A nanobody against ribosomal protein eS19

A tryptophan on one helix marked the binding site on small ribosomal subunit protein eS19 from Thermococcus kodakarensis. Hydrophobic side chains lay beside it, and a loop rich in glycine and basic residues formed another part of the site. All structures and binding outcomes described here were computed, not measured.

Target sequence: MATVYDVPGDLLVERVAKALKEVPEIKPPEWAPFVKTGRHKERLPEQEDWWYYRVASVFRKVYIDGPVGIERLRTWYGGRKNRGHAPEHFYKAGGSIIRKALQQLEAAGFVQKVPGEGRIVTPKGQSFLDKIATELKKELEEQIPELKKY

Starting nanobody: DVQLVESGGGLVQPGGSLRLSCAASGFTFTILAQGWFRQAPGKEREFIGAIRTSDGSTYYAVSEKGRFTISRDNSKNTLYLQMNSLRPEDTAVYYCAAFVSYYNRYGNIDFDIYWGQGTLVTVSS

This is the structural model for those sequences.
């Protein structure tokens, strides 16, 4: 049995995003497809579904860092200006996308508020993520047998 | 600092028209699109529509066609909402939004939303 800690985060987020498409409470806001941009030189994901990747990312972050508040998540998801020049300035995320992702995760029963402490994953949320991590780790071990020694 | 400032709200008669403006300033991020949302008392914030800055294409919520027009003056970074044939149910606080891109901590492009403080539109019967 593996946990979220036992697999690469980027691979886990990708698999969780796929699984979240089957969760009715996880749905893109009406404007989400409109803001997606096409970029040949960026790692443009097959991310017509970028919303599911963001929700999966937030879900994983709450698992690892919970209890976690909005302010820490805003710092984590912040960044620098798009066409950065030196010196570049770090900016916190505005919070709206993070809050919407958390609302949907809460509606799905994967995350809950702890008054005064922030958000944690529920037992349901933990099981959901750990099941996917277990499947991913088995798949990786089939491709790279040396990983079984860990 | 990043600012979005709405103006042009007020009291208007049913059947009337109103034009809202939103001036954007202080952005060091790329603005991909700008849009309008509204929030009636006791309701969730509702998407109205948006305009993409790169090509001027517009997208409207399914429920708001034919009465509202979104436009933008790129030289002034000013977004407009023309509202015609106003009805009492259009009474709400109208919010300007900027959809921005930035480089996240992994060096990839990501998105965020910045909001104005809102302007009240009252349509009284």
């Amino acid at each position: 049995m593996a946990t979220v800690y036992d697999v690469p985060g980027d691979l886990l987020v990708e698999r969780v995003a796929k699984a979240l498409k089957e969760v009715p409470e996880i749905k893109p806001p009406e404007w989400a497809p409109f803001v997606k941009t096409g970029r040949h030189k960026e790692r443009l994901p097959e991310q017509e579904d970028w919303w599911y990747y963001r929700v999966a990312s937030v879900f994983r972050k709450v698992y690892i860092d919970g209890p976690v508040g909005i302010e820490r998540l805003r710092t984590w998801y912040g960044g620098r200006k798009n066409r950065g020049h030196a010196p570049e300035h770090f900016y916190k995320a505005g919070g709206s996308i993070i809050r919407k992702a958390l609302q949907q995760l809460e509606a799905a029963g994967f995350v809950q508020k702890v008054p005064g402490e922030g958000r944690i994953v529920t037992p349901k949320g933990q099981s959901f993520l750990d099941k996917i991590a277990t499947e991913l780790k088995k798949e990786l071990e089939e491709q790279i047998p040396e990983l079984k020694k860990y | 600092d990043v600012q979005l400032v709405e103006s042009g709200g007020g009291l208007v008669q049913p059947g009337g028209s109103l034009r809202l403006s939103c001036a954007a300033s202080g952005f060091t991020f790329t603005i991909l699109a700008q849009g309008w949302f509204r929030q009636a008392p006791g309701k969730e914030r509702e998407f109205i529509g948006a305009i993409r800055t790169s090509d001027g294409s517009t997208y409207y919520a399914v429920s708001e066609k034919g009465r509202f027009t979104i436009s933008r003056d790129n030289s002034k970074n000013t977004l407009y909402l023309q509202m015609n044939s106003l009805r009492p149910e259009d009474t709400a606080v109208y919010y300007c939004a900027a959809f921005v891109s930035y480089y996240n901590r992994y060096g990839n492009i990501d998105f965020d939303i910045y909001w104005g403080q809102g302007t009240l539109v009252t349509v009284s019967s």

Numbering runs sequentially along each chain, not by an antibody scheme. In the starting design, the first baseline, binder Phe37, Phe47, Phe99 and Ile113 surrounded that tryptophan, target Trp31. Of the binder's three recognition loops, CDR1 met target Lys81, Asn82 and Tyr91, CDR2 covered target Phe34, and CDR3 followed the glycine-rich loop and paired its Asp110 with target Arg54.

1. Assessed for binding, the Thr28→Met + Phe29→Trp candidate was predicted to hold the target about as strongly as the baseline. In CDR1, Met28 gave up threonine's hydrogen bond to target Tyr91, while Trp29 lay against target Lys81 and Tyr91 as phenylalanine had. A larger ring seemed tolerated, but neither change was kept.

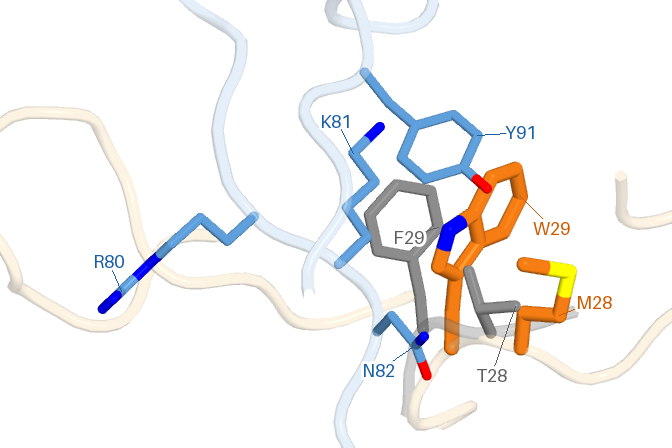
Thr28→Met + Phe29→Trp, with old side chains in gray, new ones in orange, and target Arg80, Lys81, Asn82 and Tyr91 in blue. These views use one predicted model apiece and draw its polar contacts as dashes; the text goes by what most predictions agree on, which may be fewer bonds.

2. For Phe29→Gly + Phe111→Tyr, the computed outcome was a looser binder than the baseline. Without a side chain, binder position 29 only grazed target Lys81 and Tyr91. The CDR3 ring at 111 moved from target Trp50 to Lys41, and the whole binder shifted. Either loss of aromatic packing could have been responsible.

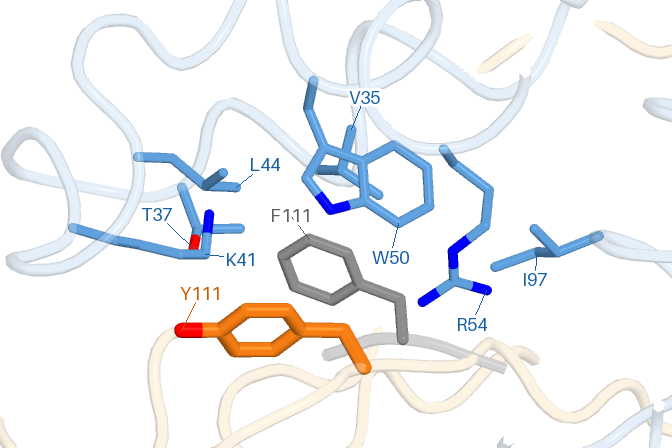
Phe111→Tyr among target Val35, Lys41, Trp50 and Arg54.

3. Once Thr58→Val + Arg105→Trp + Asp112→Tyr was introduced, binding was expected to fall far below the baseline. Binder Thr58 had been marginal, but Arg105 had rested on target Trp76, and Asp112 had hydrogen-bonded to the backbone of target Gly94. Bulky rings may not have fitted these CDR3 positions, although the candidate could not be placed reliably enough to tell.

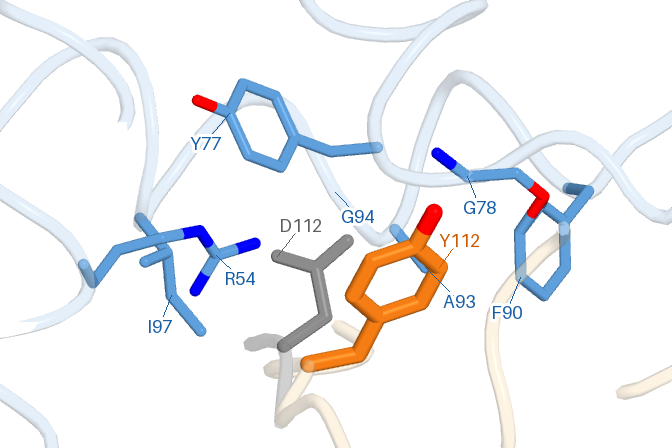
Asp112→Tyr near target Tyr77, Ala93 and Gly94.

4. Swapping in Phe29→Leu + Ile109→Pro gave a stronger predicted binder, which became the baseline. Leu29 preserved the packing against target Lys81 and Tyr91, and Pro109 in CDR3 only brushed the target. Elsewhere, binder Thr28 gained a backbone hydrogen bond to target Lys81. Proline restricts the backbone and may have steadied CDR3, but the two effects were not separated.

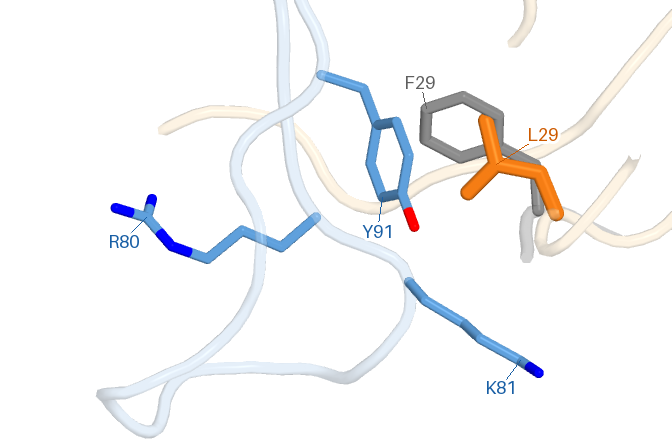
Phe29→Leu beside target Arg80, Lys81 and Tyr91.

5. The binder bearing Ser57→Val + Tyr103→Trp + Phe111→Ser was modelled as sticking far worse than the baseline. Binder Ser57 had been peripheral, whereas Phe111 had filled a hydrophobic patch formed by target Trp31, Val35, Thr37, Trp50 and Ile97. Serine left most of that patch, and the binder shifted. Trp103 retained a backbone hydrogen bond to target Arg80 but lost tyrosine's packing along that loop. Both losses plausibly mattered.

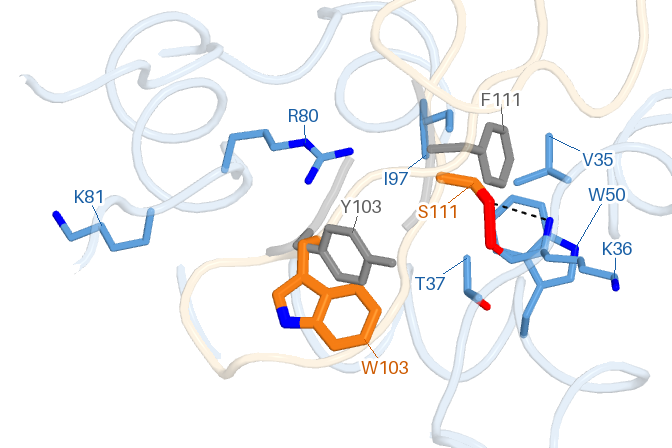
Tyr103→Trp + Phe111→Ser with target Val35, Lys36, Trp50 and Arg80.

6. On assessment, the Leu29→Phe + Thr53→Val candidate was predicted to bind about as strongly as the baseline, which stood. Position 53 in CDR2 had no lasting target contact with either side chain, and Phe29 met target Lys81 and Tyr91 as leucine had. This suggested, without proving, that the earlier gain owed more to binder Pro109.

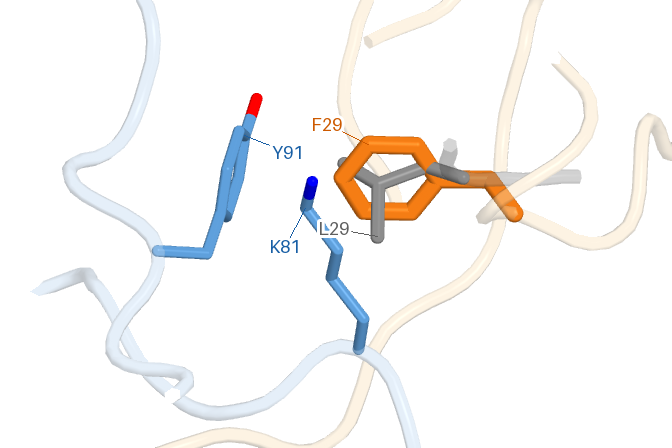
Leu29→Phe against target Lys81 and Tyr91.

7. With Pro109→Lys + Phe111→Tyr, the prediction was a looser complex than the baseline. Lys109 brought a positive charge close to target Arg39. Tyr111 still touched target Val35 and Trp50 but no longer packed against Trp31 or Ile97. Charge repulsion and a hydroxyl in a hydrophobic patch were both reasonable explanations.

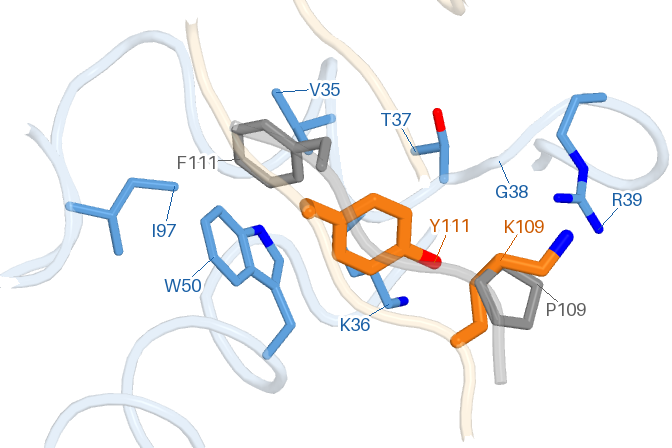
Pro109→Lys + Phe111→Tyr near target Val35, Arg39, Trp50 and Ile97.

8. After Ala50→Trp + Phe99→Val + Ile113→Trp, binding was expected to drop steeply from the baseline. No dependable arrangement of the complex emerged. Binder Ala50 had touched target Phe34, while Phe99 and Ile113 had flanked target Trp31. Enlarging two of these side chains and shrinking the third probably spoiled a close fit.

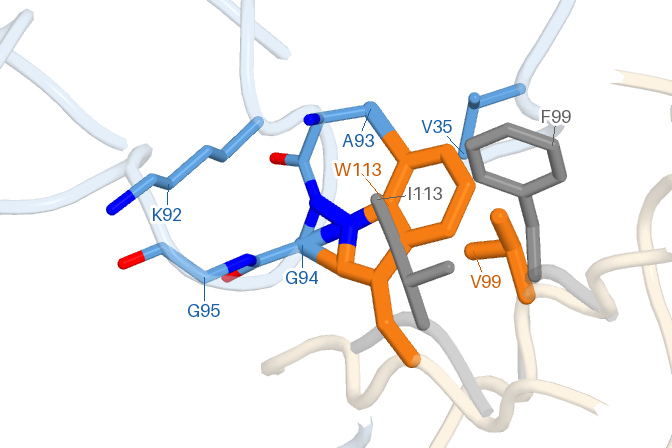
Phe99→Val + Ile113→Trp near target Val35, Ala93 and Gly94, with the old binder laid onto the new pose.

9. Substituting Pro109→Gln + Asp110→Trp + Phe111→Trp left a weaker predicted binder than the baseline. Gln109 stayed at the margin, and both new CDR3 tryptophans found surfaces to lie on, but the salt bridge from binder Asp110 to target Arg54 was gone. Position 111 also lost target Trp31. The added bulk apparently did not repay what was removed.

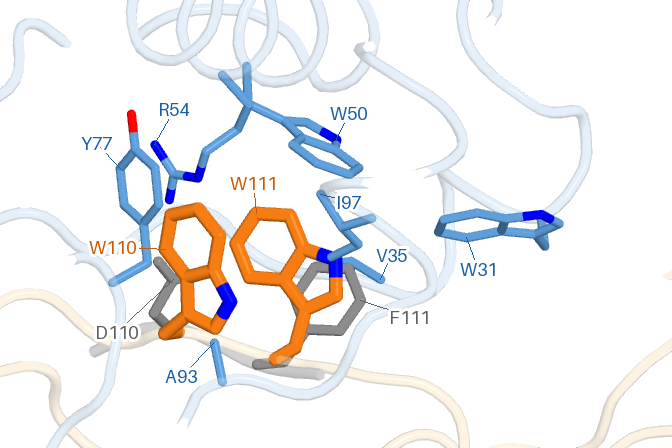
Asp110→Trp + Phe111→Trp among target Trp31, Trp50, Arg54 and Tyr77.

10. The binder carrying Thr30→Ser + Ala50→Leu + Tyr114→Leu was predicted to stick better than the baseline and replaced it. Ser30 made no steady contact, while Leu50 in CDR2 offered target Phe34 a larger hydrophobic surface. Leu114 in CDR3 only skimmed target Tyr91, but binder Tyr102 and Asp112 now engaged that residue, and binder Asp1 formed a salt bridge with target Lys81. This comparison could credit no single change.

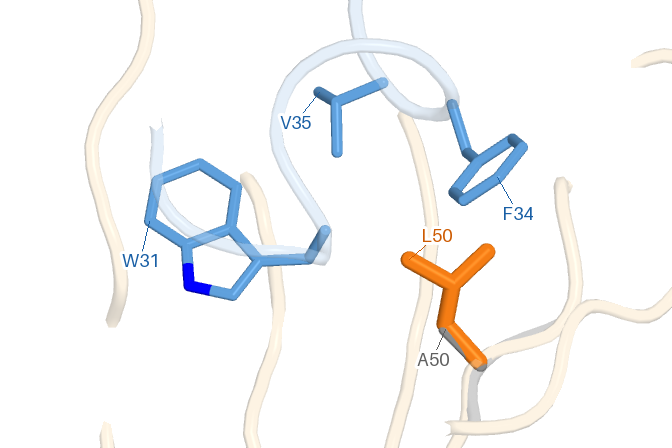
Ala50→Leu beside target Trp31, Phe34 and Val35.

11. Assessed alone, Leu114→Ile gave a candidate computed to bind slightly more strongly, and it became the baseline. Both isomers made only glancing contact with target Tyr91, so the contacts did not explain the small gain.

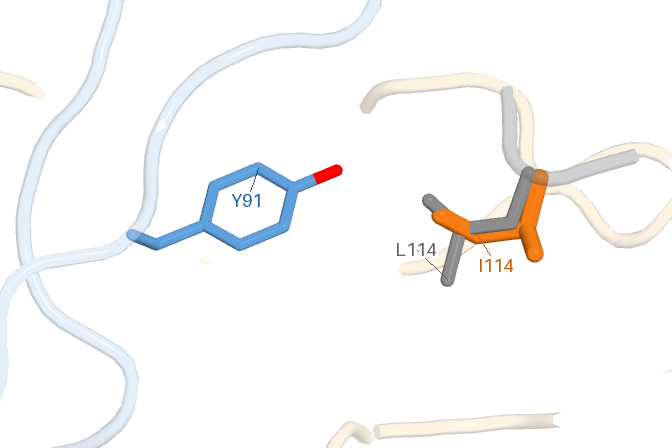
Leu114→Ile near target Tyr91.

12. For Thr28→Asp + Ile113→Tyr, the modelled outcome was a far looser binder than the baseline. Locally both changes looked attractive: Asp28 formed a salt bridge with target Lys81, and Tyr113 reached target Ser96 while keeping Trp31 and Ile97. However, binder Leu29 lost its hold on target Lys81 and Tyr91, and binder Arg52 approached the like-charged target Lys36. The new contacts seemed to come at the expense of the wider fit.

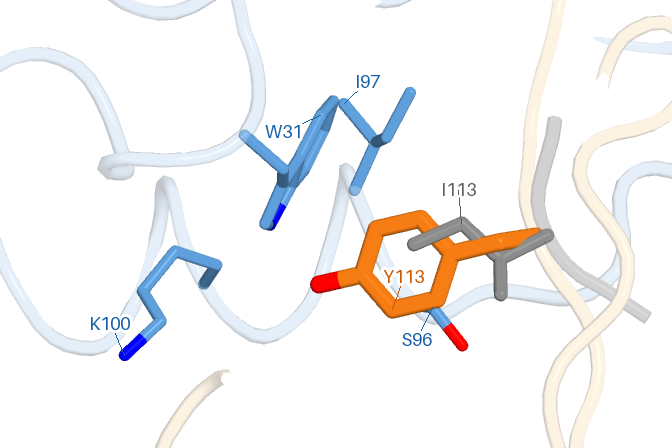
Ile113→Tyr among target Trp31, Ser96, Ile97 and Lys100.

13. Once Ile114→Tyr was made, binding was expected to decrease relative to the baseline. The restored tyrosine hydrogen-bonded to the backbone of target Lys92 and lay against Gly94. Yet binder Tyr102 lost its packing on target Tyr91, binder Asp112 its hydrogen bond there, and binder Asp1 its salt bridge. A smaller aliphatic residue at 114 probably helped by allowing these other contacts to form.

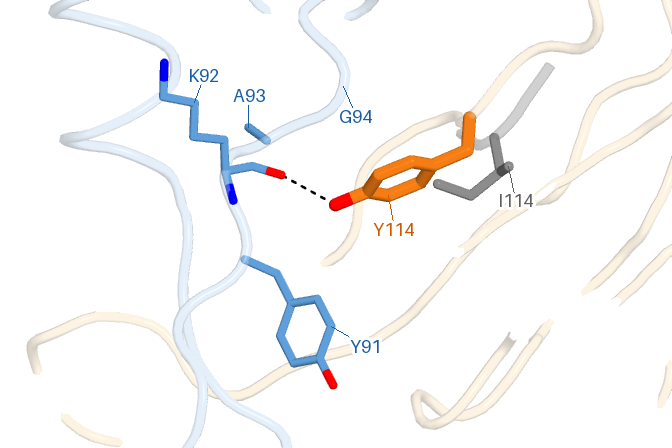
Ile114→Tyr beside target Tyr91, Lys92, Ala93 and Gly94.

14. Swapping in Leu29→Met left an about equally good predicted binder, and leucine was retained. Methionine covered the same target Lys81 and Tyr91, consistent with a position that accepted varied hydrophobic shapes. New hydrogen bonds from binder Ser30 and Ser101 to target Asn82 brought no evident net benefit.

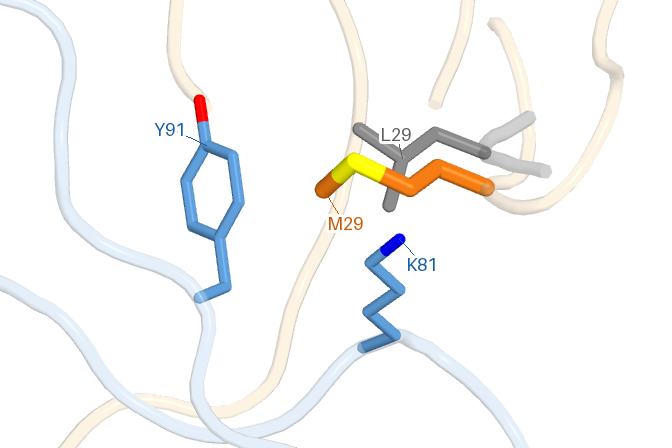
Leu29→Met against target Lys81 and Tyr91.

15. The binder bearing Leu50→Ala + Arg52→Ile + Phe99→Arg was predicted to stick far worse than the baseline. Its position on the target was uncertain. Binder Arg52 had made only light contact, but Leu50 had covered target Phe34, and Phe99 had met target Trp31 and Val35. Removing hydrophobic surface while placing a charge there probably undermined the core.

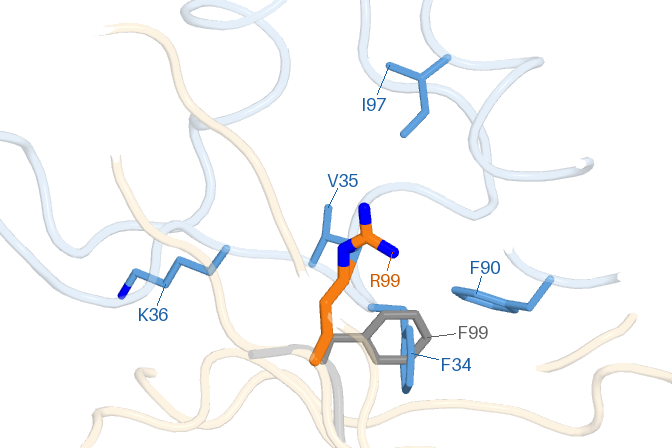
Phe99→Arg near target Phe34, Val35 and Lys36, with the old binder superimposed on the new pose.

16. When assessed, the Phe99→Arg + Asn104→Asp + Pro109→Lys candidate was computed to bind far less strongly than the baseline. It too lacked a trustworthy binding orientation. Of these CDR3 residues, only Phe99 had been well packed against the target. Arginine at 99, shared with the previous candidate, was the natural suspect, though it was not tested alone.

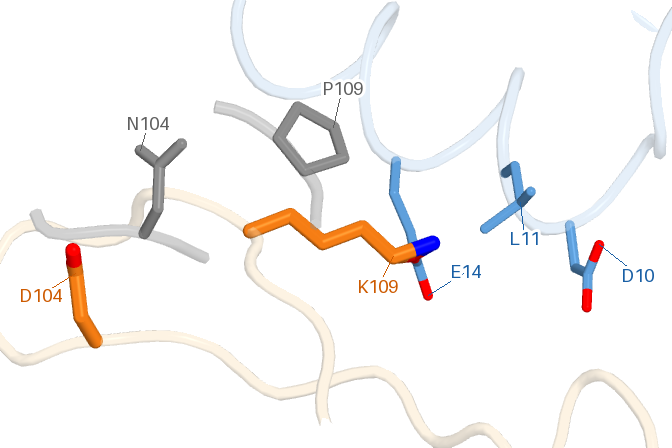
Asn104→Asp + Pro109→Lys near target Asp10, Leu11 and Glu14, with the old binder laid onto the new pose.

17. For Leu50→Ala alone, the predicted outcome was a looser binder than the baseline. Alanine still touched target Phe34, and binder Arg52 gained packing and a hydrogen bond there, without making up the difference. This isolated a benefit of leucine, most likely its fuller coverage of the aromatic ring.

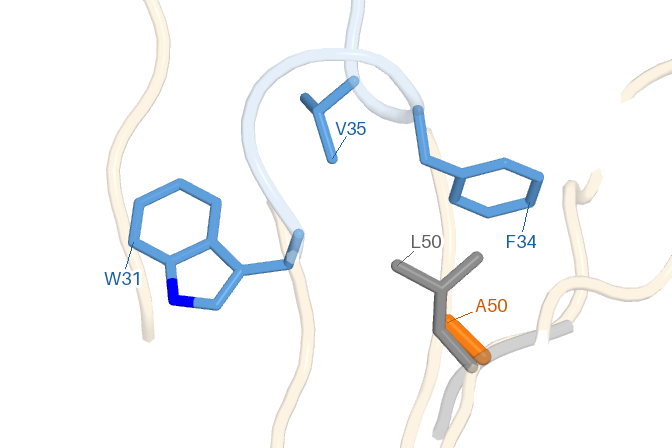
Leu50→Ala beside target Trp31, Phe34 and Val35.

18. With Asn104→Tyr in place, binding was expected to fall far below the baseline. Asparagine had only grazed target Gly78 and Gly79, whereas tyrosine pressed against them and hydrogen-bonded to the backbone of target Tyr77. Elsewhere, binder Leu29 lost its packing and binder Glu44 its salt bridge to target Lys100. Accommodating the ring in CDR3 may have disturbed these other contacts.

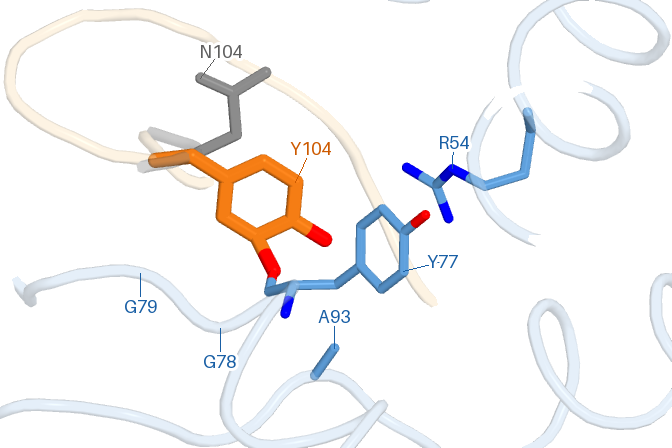
Asn104→Tyr near target Tyr77, Gly78 and Gly79.

The best design was candidate 11, which carried Phe29→Leu + Thr30→Ser + Ala50→Leu + Ile109→Pro + Tyr114→Ile. It was predicted to bind far better than the starting nanobody, with a confidently modelled interface.

Final sequence: DVQLVESGGGLVQPGGSLRLSCAASGFTLSILAQGWFRQAPGKEREFIGLIRTSDGSTYYAVSEKGRFTISRDNSKNTLYLQMNSLRPEDTAVYYCAAFVSYYNRYGNPDFDIIWGQGTLVTVSS

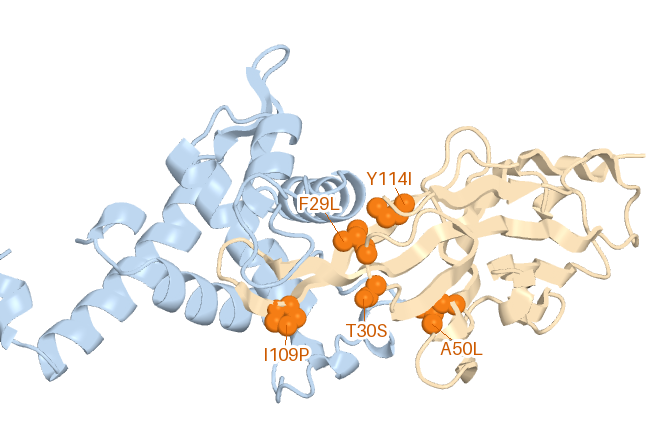
The whole final complex, with the target in pale blue, the binder in pale orange and side chains that differ from the start as orange spheres.

The predictions favored a hydrophobic core around target Trp31, built from binder Phe37, Phe47, Phe99, Phe111 and Ile113, with leucine rather than alanine at binder position 50 to cover target Phe34. Around it, binder Asp110, Asp1 and Glu44 paired with target Arg54, Lys81 and Lys100, respectively, while binder Tyr102, Tyr103, Arg105 and Asp112 hydrogen-bonded to the target's backbone. Binder position 114 did best with isoleucine, position 29 accepted several sizeable hydrophobic residues, and proline at 109 was plausibly helpful.

The predictions disfavored tyrosine at binder positions 104 and 114, each tested alone. Combined changes argued less directly against glycine at 29, large rings at 113, and replacing Phe99, Asp110, Phe111 or Asp112 of the binder. On the whole they favored modest aliphatic adjustments that preserved the core over bulky rings that gained local contacts while others were lost.